# Fitting an antibody Fv to a mycobacterial antitoxin

An arginine on one of the target's helices sits where the heavy chain (VH) and light chain (VL) of this antibody Fv meet, touched by loops from both. Charged residues surround it, and hydrophobic patches lie to either side. The target is an addiction module antitoxin from Mycobacteriaceae.

Target sequence: MARVQLTDDAKDDIRGLDGSVRTRVLKDLKKLEVSPSQRGDPLGSRNSGNLTGLRKLYVGPNKGYRAVFAAEGDDLAVVMVVAARADAECYEMAVARLTLMSDQNQQSEMVGLLRSIMGH

Starting design: VH: QITLKESGPTLVKPTQTLTLTCTFSGFSLSTFEVAVSWIRQPPGKALEWLALIRWNDKKFNNPSLKSRLTVTKDTSKNQVVLTMTNMDPVDTATYYCARDVSSRVFGYWGQGTLVTVSS VL: DIQMTQSPSSLSTSVGDRVTITCRASQGLDFFLAWYQQKPGKAPKLLIYEANKLHSGVASRFSGSGSGTDFTFTISSLQPEDVATYFCQQEGSIPPTFGQGTKLEIK

Modelled complex:
């Protein structure tokens, strides 16, 4: 089983949802415990950058939301963004959140995976 | 080793503005997902969260005190500053700064500073 | 604001006993709940977060469980140094809010 971790920004996204939606989103994110690198679809970019390690999963009631995540094999999934499916900006949200990482003194598997997405 | 320490006046008169400084070491406010909060505890009462500032400059204030609170940071000095206007005797409390370990979860605390508001 | 109600307000028990404290939220929190210990004259100490995650350096006799609105904090075998007040705190909405505390004493 993979460990599923949420960034603080992703937790805030989830906290902003209505209670029943939030509960369903959290339940759907448990799917990432199994083969996270094979779940969802690659997250494409508009000609503004390349984050080829990011994936998306549709979650929530009527699959109305997207979770943007990174996976390291079958061991770790890190969810970075949860946004309404109609919101076209989830890629840009992920880029903005990664870009605001500047210097990391913290040694964690989450930071390591996210740094690898930024670094090439 | 992460440490935080509150400093500022311990006695304030009603209507005055309180300014408290949190000075910390063992981490930087530019570190991914770090936030510093201000939390107070009136004598014998429950803790009350006041405000936070995150590594990415995002800020939140307790809505019940929103117009009275300003939180700022100086990353180069490892400091966060709380300003609270129009102090009243009911604001008498021990004031803490704290660093989170997860969003809105306070894992490292200063020793606190008692601020008394009286004429 | 989400109201947090703890039970009991105080508890007196013996070294070695199992201690159980409950916390109820006025709204569903999913797993967004933390537990703190506070000794007189000291800052709070984080024990548990996200309902059941043990904070680094915290003894394994402390545990948490529950989800939604009902949460339980447990000390599996009470030690003399565990005399303190214990608080729950919701992590789910702004402002984060704290329970009134449970004062734990040894007979």
């Amino acid at each position: 089983m993979a460990r599923v971790q949420l960034t603080d920004d992703a937790k805030d996204d989830i906290r902003g949802l209505d209670g029943s939606v939030r509960t369903r989103v959290l339940k759907d994110l448990k799917k990432l415990e199994v083969s996270p690198s094979q779940r969802g679809d690659p997250l494409g970019s508009r000609n503004s950058g390349n984050l080829t390690g990011l994936r998306k999963l549709y979650v929530g009631p009527n699959k109305g939301y997207r979770a943007v995540f990174a996976a390291e094999g079958d061991d770790l999934a890190v969810v970075m963004v949860v946004a309404a499916r109609a919101d076209a900006e989830c890629y840009e949200m992920a880029v903005a959140r990664l870009t605001l990482m500047s210097d990391q003194n913290q040694q964690s598997e989450m930071v390591g995976l996210l740094r690898s997405i930024m670094g090439h | 080793q992460i440490t935080l320490k509150e400093s500022g006046p311990t006695l304030v008169k009603p209507t005055q503005t309180l300014t408290l400084t949190c000075t910390f070491s063992g981490f930087s406010l530019s570190t991914f997902e770090v936030a510093v909060s201000w939390i107070r505890q009136p004598p014998g009462k429950a803790l009350e969260w006041l405000a936070l500032i995150r590594w990415n400059d995002k800020k939140f204030n307790n809505p019940s005190l929103k117009s009275r609170l300003t939180v700022t940071k100086d990353t180069s000095k490892n400091q966060v500053v709380l300003t609270m206007t129009n102090m009243d005797p009911v604001d008498t409390a021990t004031y803490y700064c704290a660093r989170d370990v997860s969003s809105r979860v306070f894992g490292y605390w200063g020793q606190g500073t008692l601020v008394t508001v009286s004429s | 604001d989400i109201q947090m109600t703890q039970s009991p307000s105080s508890l007196s028990t013996s070294v070695g006993d199992r201690v159980t404290i409950t916390c109820r939220a006025s709204q569903g929190l999913d797993f967004f709940l933390a537990w703190y210990q506070q000794k007189p004259g000291k800052a709070p100490k984080l024990l548990i977060y996200e309902a059941n995650k043990l904070h680094s350096g915290v003894a394994s006799r402390f545990s948490g469980s529950g989800s939604g609105t009902d949460f339980t904090f447990t000390i599996s075998s009470l030690q003399p140094e565990d005399v303190a007040t214990y608080f729950c705190q919701q992590e789910g909405s702004i402002p984060p809010t704290f329970g009134q505390g449970t004062k734990l004493e040894i007979k």

All structures and binding outcomes here are computed rather than measured. Numbering is sequential along each chain, with no antibody scheme applied. Each mutant is made from the best design so far, the incumbent, and compared with it.

1. VL E91, in CDR-L3, makes a backbone hydrogen bond to target R15. If you tried VL E91D, what outcome for binding would you anticipate? Essentially no change is predicted, and the starting design stays. The shorter aspartate keeps the hydrogen bond and adds a salt bridge to R15. Losses elsewhere, including the salt bridge from VL E50 to target K11, may cancel that gain.

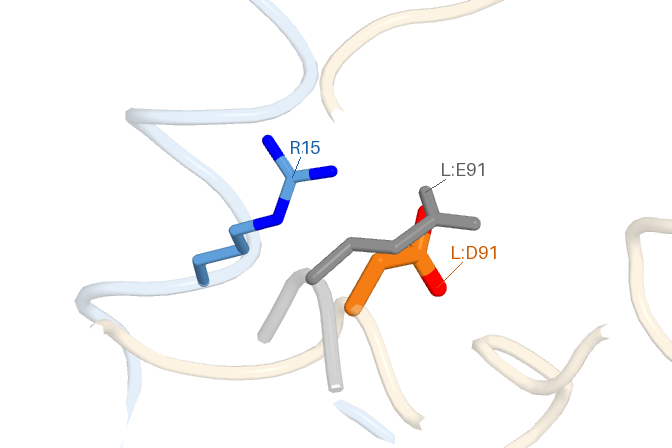
VL E91D beside target R15, with the old side chain in gray, the new one in orange and the target in blue. In every panel, a dashed line is a polar contact in that particular model; the description keeps to bonds found in a majority of the models.

2. In CDR-H3, VH S102 hydrogen-bonds to target K11 and VH S103 to target D8 and R15, while VL F32 in CDR-L1 rests against R15. True or false: VH S102A/S103D with VL F32I binds less tightly than the incumbent. True, it is predicted to bind far less tightly, and it is dropped. No reliable complex emerges to inspect. Removing the serine hydroxyls and an aromatic ring probably disturbs the fit around K11 and R15, but the mutations cannot be judged separately.

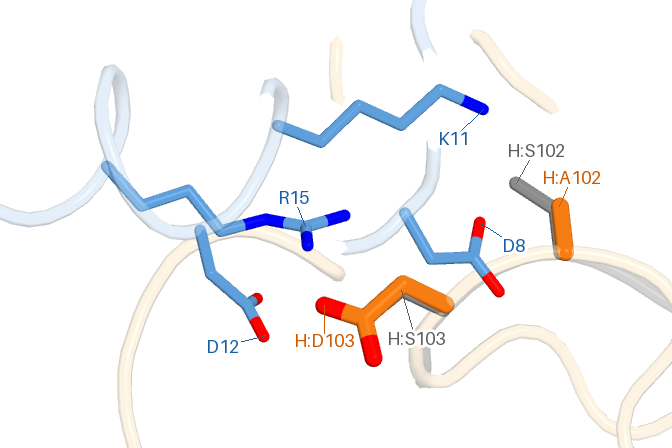
VH S102A/S103D laid onto the incumbent's pose, with target D8, K11, D12 and R15.

3. VH S102N changes only the serine that hydrogen-bonds to target K11. Does it weaken binding? Yes, predicted binding falls steeply, so the serine stays. The mutant has no dependable placement on the target. Asparagine can also form hydrogen bonds, which suggests that its extra size or different geometry is the trouble.

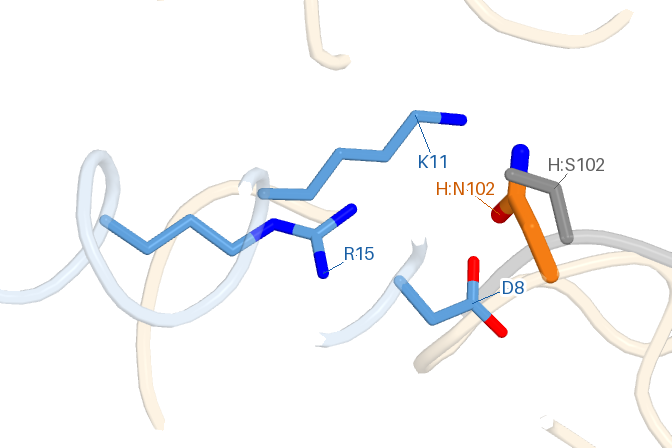
VH S102N with target D8, K11 and R15.

4. The ring of VL F32 lies against target R15. What would you expect from VL F32P? A large decline in predicted binding, with no trustworthy pose, and the incumbent stands. An aromatic face is a good partner for arginine's flat, positive end. Proline gives that up and also constrains the backbone of CDR-L1, and either effect could explain the result.

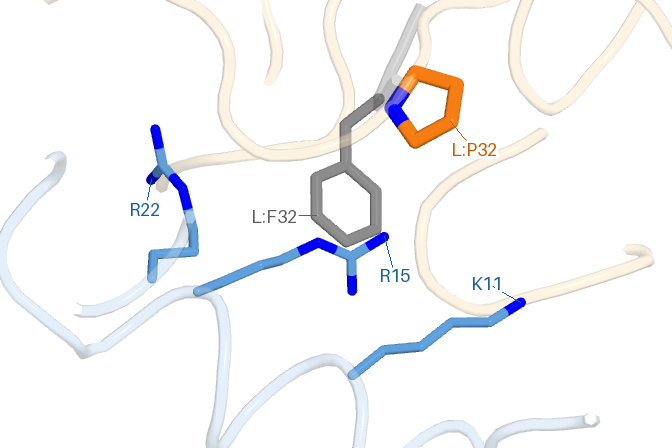
VL F32P laid onto the incumbent's pose, with target K11, R15 and R22.

5. VH N56 in CDR-H2 grazes target D9 and L100, VH S103 bonds to target D8 and R15, and VL F31 leans on target L26. True or false: VH N56Y/S103L with VL F31S binds less tightly than the incumbent. True, and by a wide margin in the prediction, so none is kept. The model cannot settle on a complex. Leucine cannot reproduce serine's side-chain hydrogen bond to R15, a plausible cost, though lost packing on L26 or the bulky tyrosine could also matter.

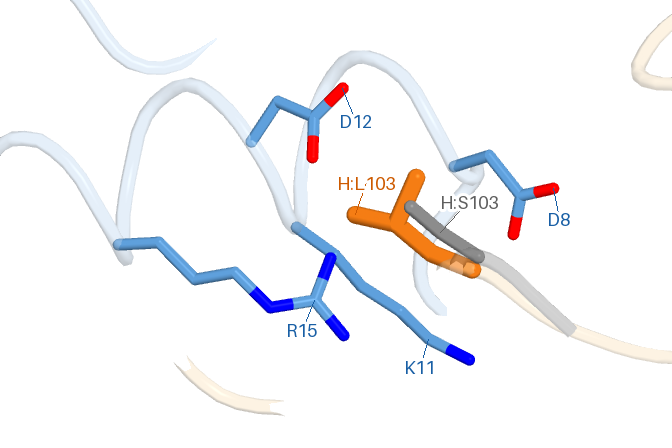
VH S103L laid onto the incumbent's pose, with target D8, K11, D12 and R15.

6. VL F31 contacts target L26, VL E91 has its backbone bond to target R15, and VL P96 makes no lasting contact with the target. Does VL F31M/E91D/P96L weaken binding? No, it is predicted to strengthen it, and this mutant becomes the incumbent. VL M31 still touches L26, VL D91 adds a salt bridge to R15, and VL L96 remains out of steady contact. Nearby, VL D30 gains packing on target T23 and VL F32 on target I14. Since E91D alone is neutral, the gain seems to need at least one of the other mutations, perhaps to seat the light-chain loops better.

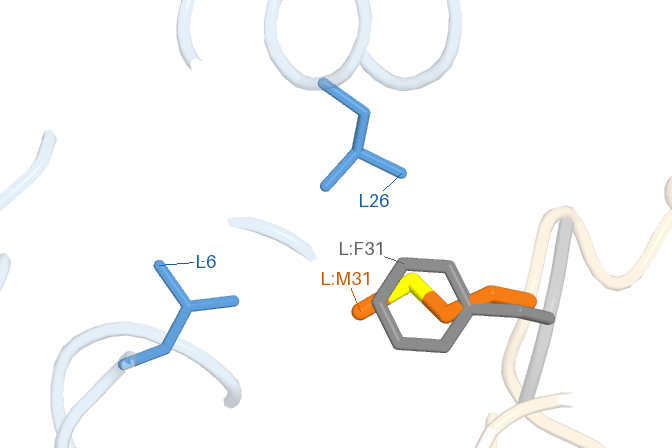
VL F31M with target L6 and L26.

7. VH R54 forms salt bridges with target D9 and D12, VH S103 hydrogen-bonds to target R15, and VL G92 just brushes that arginine. If you tried VH R54S/S103N with VL G92Y, what would you anticipate? A sharp decline in computed binding, leaving the incumbent in place. With no credible pose, the cause is open. The mutant removes a positive partner for the target's aspartates and may also crowd R15 with larger side chains.

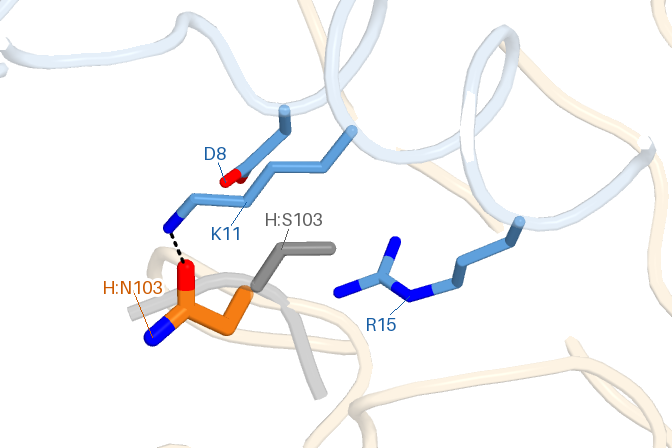
VH S103N with target D8, K11 and R15.

8. VH R104 forms a salt bridge with target D12 and lies against target R15 despite their like charges. VH V34 has no regular target contact, and VL M31 touches target L26. True or false: VH V34A/R104W with VL M31F binds less tightly than the incumbent. True, modelled binding is weaker, and the mutant is set aside. The tryptophan still covers R15, the phenylalanine meets L26, and VL F32 picks up target R22, but the salt bridge from VH position 104 is gone. That loss may outweigh the relief of repulsion, although the other mutations could contribute.

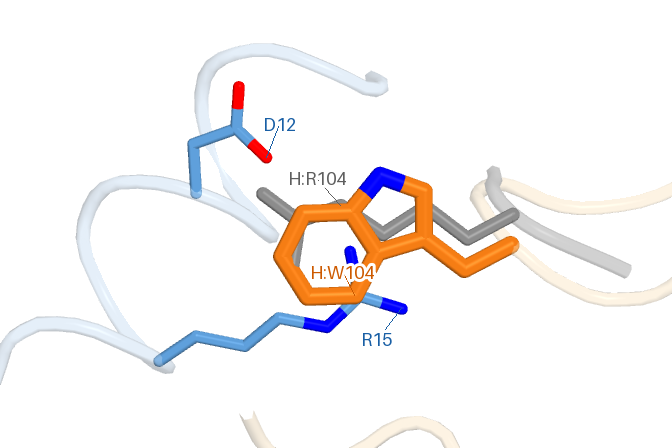
VH R104W with target D12 and R15.

9. VH S103 and VL D91 both bond to target R15, while VL L29 only skims target R22. Does VH S103D with VL L29D/D91Y weaken binding? Yes, severely in the prediction, and nothing carries forward. No convincing complex is found. Tyrosine cannot keep the salt bridge to R15, and an aspartate at VH 103 would sit near target D8, where repulsion is a reasonable suspicion.

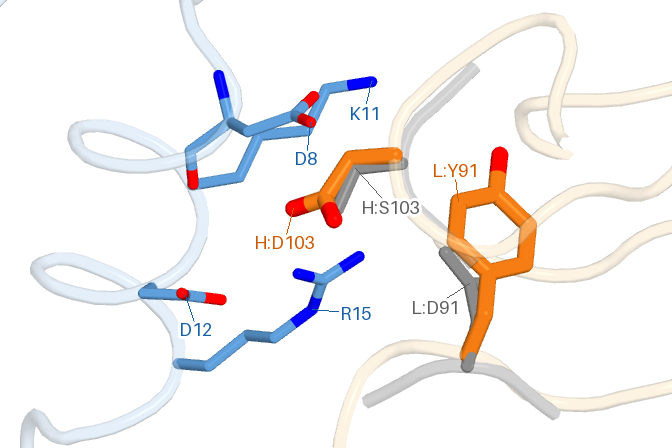
VH S103D and VL D91Y laid onto the incumbent's pose, with target D8, K11, D12 and R15.

10. In CDR-L1, VL G28 makes a backbone hydrogen bond to target R22, which VL L29 lightly touches. VL D30 forms a salt bridge with R22, hydrogen-bonds to target T23 and rests on target L26. What outcome would you expect from VL G28S/L29I/D30Y? A large predicted decline, so the incumbent holds. The pose is too uncertain to read. Replacing a small, well-connected acid with a bulky neutral ring is a likely cost, and losing the glycine may reshape the loop too.

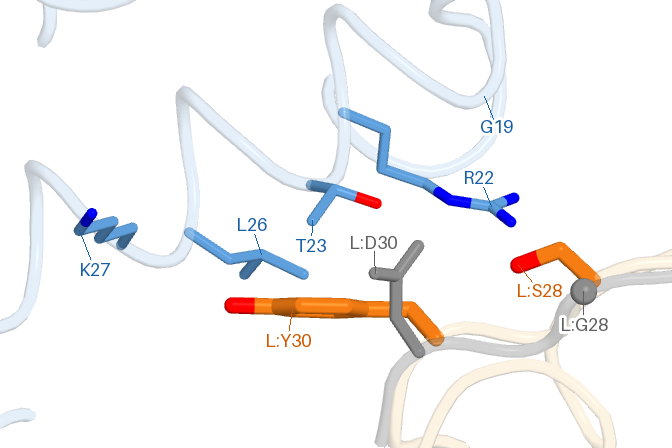
VL G28S/D30Y laid onto the incumbent's pose, with target G19, R22, T23, L26 and K27.

11. VH W55 sits against target L100 and M101, VH N56 grazes target D9, and VL M31 contacts target L26. True or false: VH W55Y/N56S with VL M31F binds less tightly than the incumbent. False; predicted binding is roughly equal, and the incumbent is retained. The tyrosine keeps L100, gives up M101 and hydrogen-bonds to D9. The serine brushes L100, and the phenylalanine keeps L26. It looks like an even trade of hydrophobic contact for polar contact.

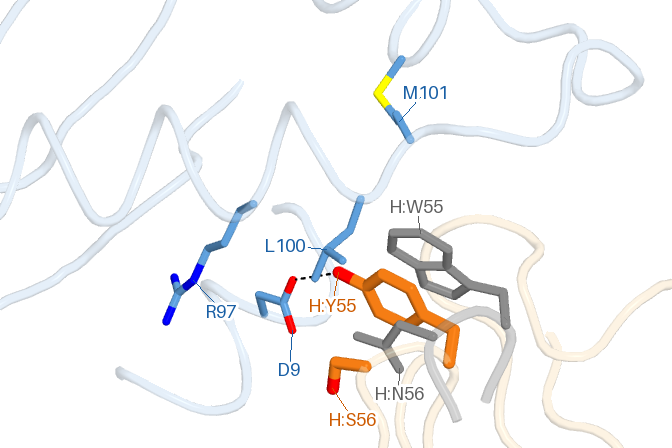
VH W55Y/N56S with target D9, R97, L100 and M101.

12. VL G92, in CDR-L3, has no side chain and scarcely reaches target R15. Does VL G92L weaken binding? No, computed binding is stronger, and this is the new incumbent. The leucine packs against target R15 and R22, and as the only mutation it earns the credit. Arginine carries its charge on a long hydrocarbon stem, so a nonpolar side chain can plausibly fill space beside these residues without displacing their polar partners.

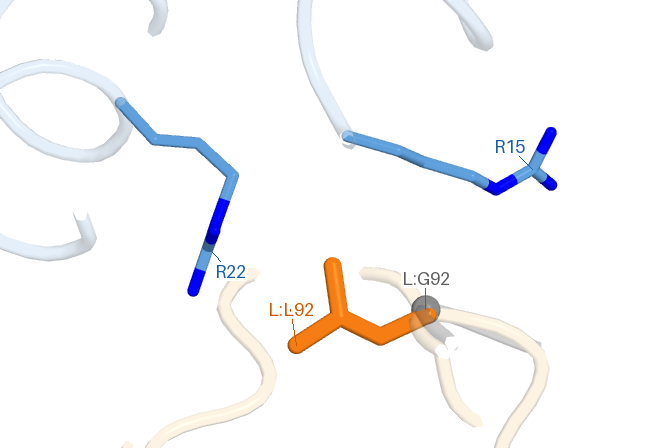
VL G92L with target R15 and R22.

13. VH T31 touches target Q106, VL D91 holds its salt bridge with target R15, and VL L92 lies against target R15 and R22. If you tried VH T31L with VL D91W/L92D, what would you anticipate? A steep decline in predicted binding, and the mutant is discarded. It yields no reliable pose. Moving the acid one position along CDR-L3 apparently does not make up for the lost aspartate and leucine, though the tryptophan's bulk or the VH mutation may share the blame.

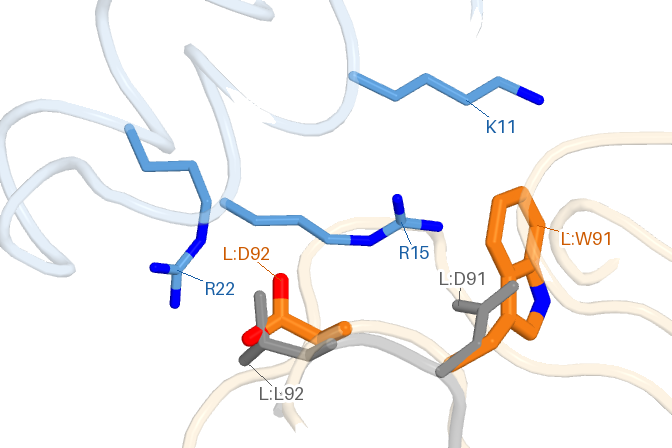
VL D91W/L92D laid onto the incumbent's pose, with target K11, R15 and R22.

14. VL L92 contacts target R15 and R22, whereas VH V105 and VL L96 have no steady hold on the target. True or false: VH V105T with VL L92G/L96P binds less tightly than the incumbent. True, it is predicted to bind much less tightly, so the leucines and valine stay. The glycine hardly reaches either arginine, and VL F32 loses a contact with target K11. Undoing G92L probably explains part of the drop. The other positions may support loop shape, but the contacts do not show this.

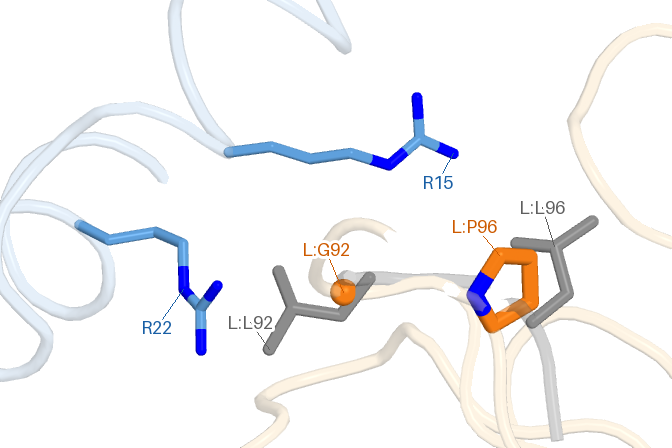
VL L92G/L96P with target R15 and R22.

15. In CDR-H1, VH F32 rests on target M101, and VH E33 touches target T7 and hydrogen-bonds to the backbone of target D8. VL D30 engages target R22, T23 and L26. Does VH F32T/E33D with VL D30E weaken binding? No, modelled binding looks unaffected, and the incumbent stays. The pose shifts: VH T32 hydrogen-bonds to target Q104, VH D33 makes only glancing contacts, and VL E30 keeps its neighbours but loses the salt bridge. Target D12 loses its salt bridge with VH R104 and gains a hydrogen bond from VH S103. The new contacts seem to compensate for the old.

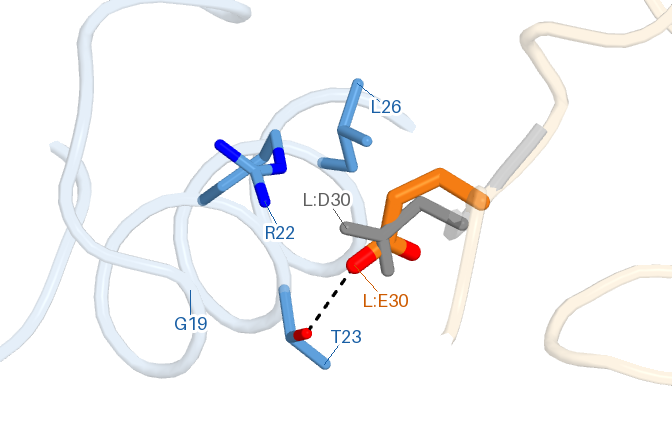
VL D30E with target G19, R22, T23 and L26.

16. VH D100 in CDR-H3 sits close to the like charge of target D8, while VL A51 and N52 in CDR-L2 make no consistent target contact. What would you expect from VH D100T with VL A51V/N52T? An improvement in predicted binding, making this the incumbent. None of the new side chains steadily touches the target. Elsewhere, VL M31 gains contact with target L6 and VH W55 with target M101, while VH R54 loses its salt bridge to target D9 and VH S103 its backbone bond to target R15. Relief of repulsion with D8 is an appealing explanation, but D100T is never tested alone.

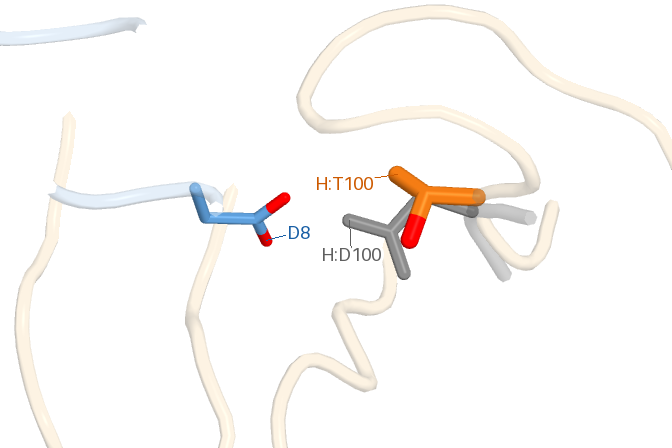
VH D100T with target D8.

That mutant is the best design overall, predicted to bind far better than the start. It carries VH D100T and VL F31M/A51V/N52T/E91D/G92L/P96L.

Final design: VH: QITLKESGPTLVKPTQTLTLTCTFSGFSLSTFEVAVSWIRQPPGKALEWLALIRWNDKKFNNPSLKSRLTVTKDTSKNQVVLTMTNMDPVDTATYYCARTVSSRVFGYWGQGTLVTVSS VL: DIQMTQSPSSLSTSVGDRVTITCRASQGLDMFLAWYQQKPGKAPKLLIYEVTKLHSGVASRFSGSGSGTDFTFTISSLQPEDVATYFCQQDLSIPLTFGQGTKLEIK

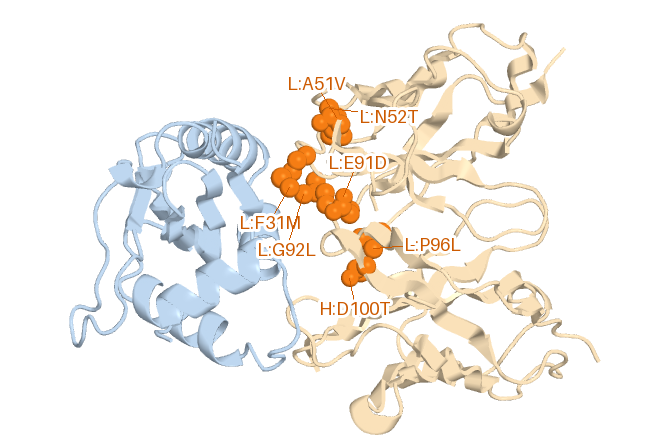
The final complex, with the target in pale blue, the binder in pale orange and side chains that differ from the start as orange spheres.

What does this target want from a binder? The predictions favor surrounding target R15 with varied partners: a small hydroxyl at VH 103, an aromatic ring at VL 32, an acid at VL 91 and a leucine at VL 92 that also reaches target R22. Single mutations support VL F32 and L92, along with VH S102 beside target K11. The other preferences rest on contacts and combined mutations.

Around that centre, the models favor positive side chains at VH 54, 58 and 104 facing target D12, and acids at VL 30 beside target R22 and T23 and at VL 50 beside target K11. A neutral residue at VH 100 appears preferable to an acid near target D8. On the flanks, VL M31 covers target L6 and L26, and VH F32 and W55 cover the patch around target M101, though these positions tolerate some change.

The predictions argue against asparagine at VH 102, proline at VL 32 and a return to glycine at VL 92. They also suggest caution about replacing VH S103 or putting bulky aromatics in place of the acids at VL 30 and 91, since every mutant that does so is computed to bind far more weakly, albeit always alongside other mutations.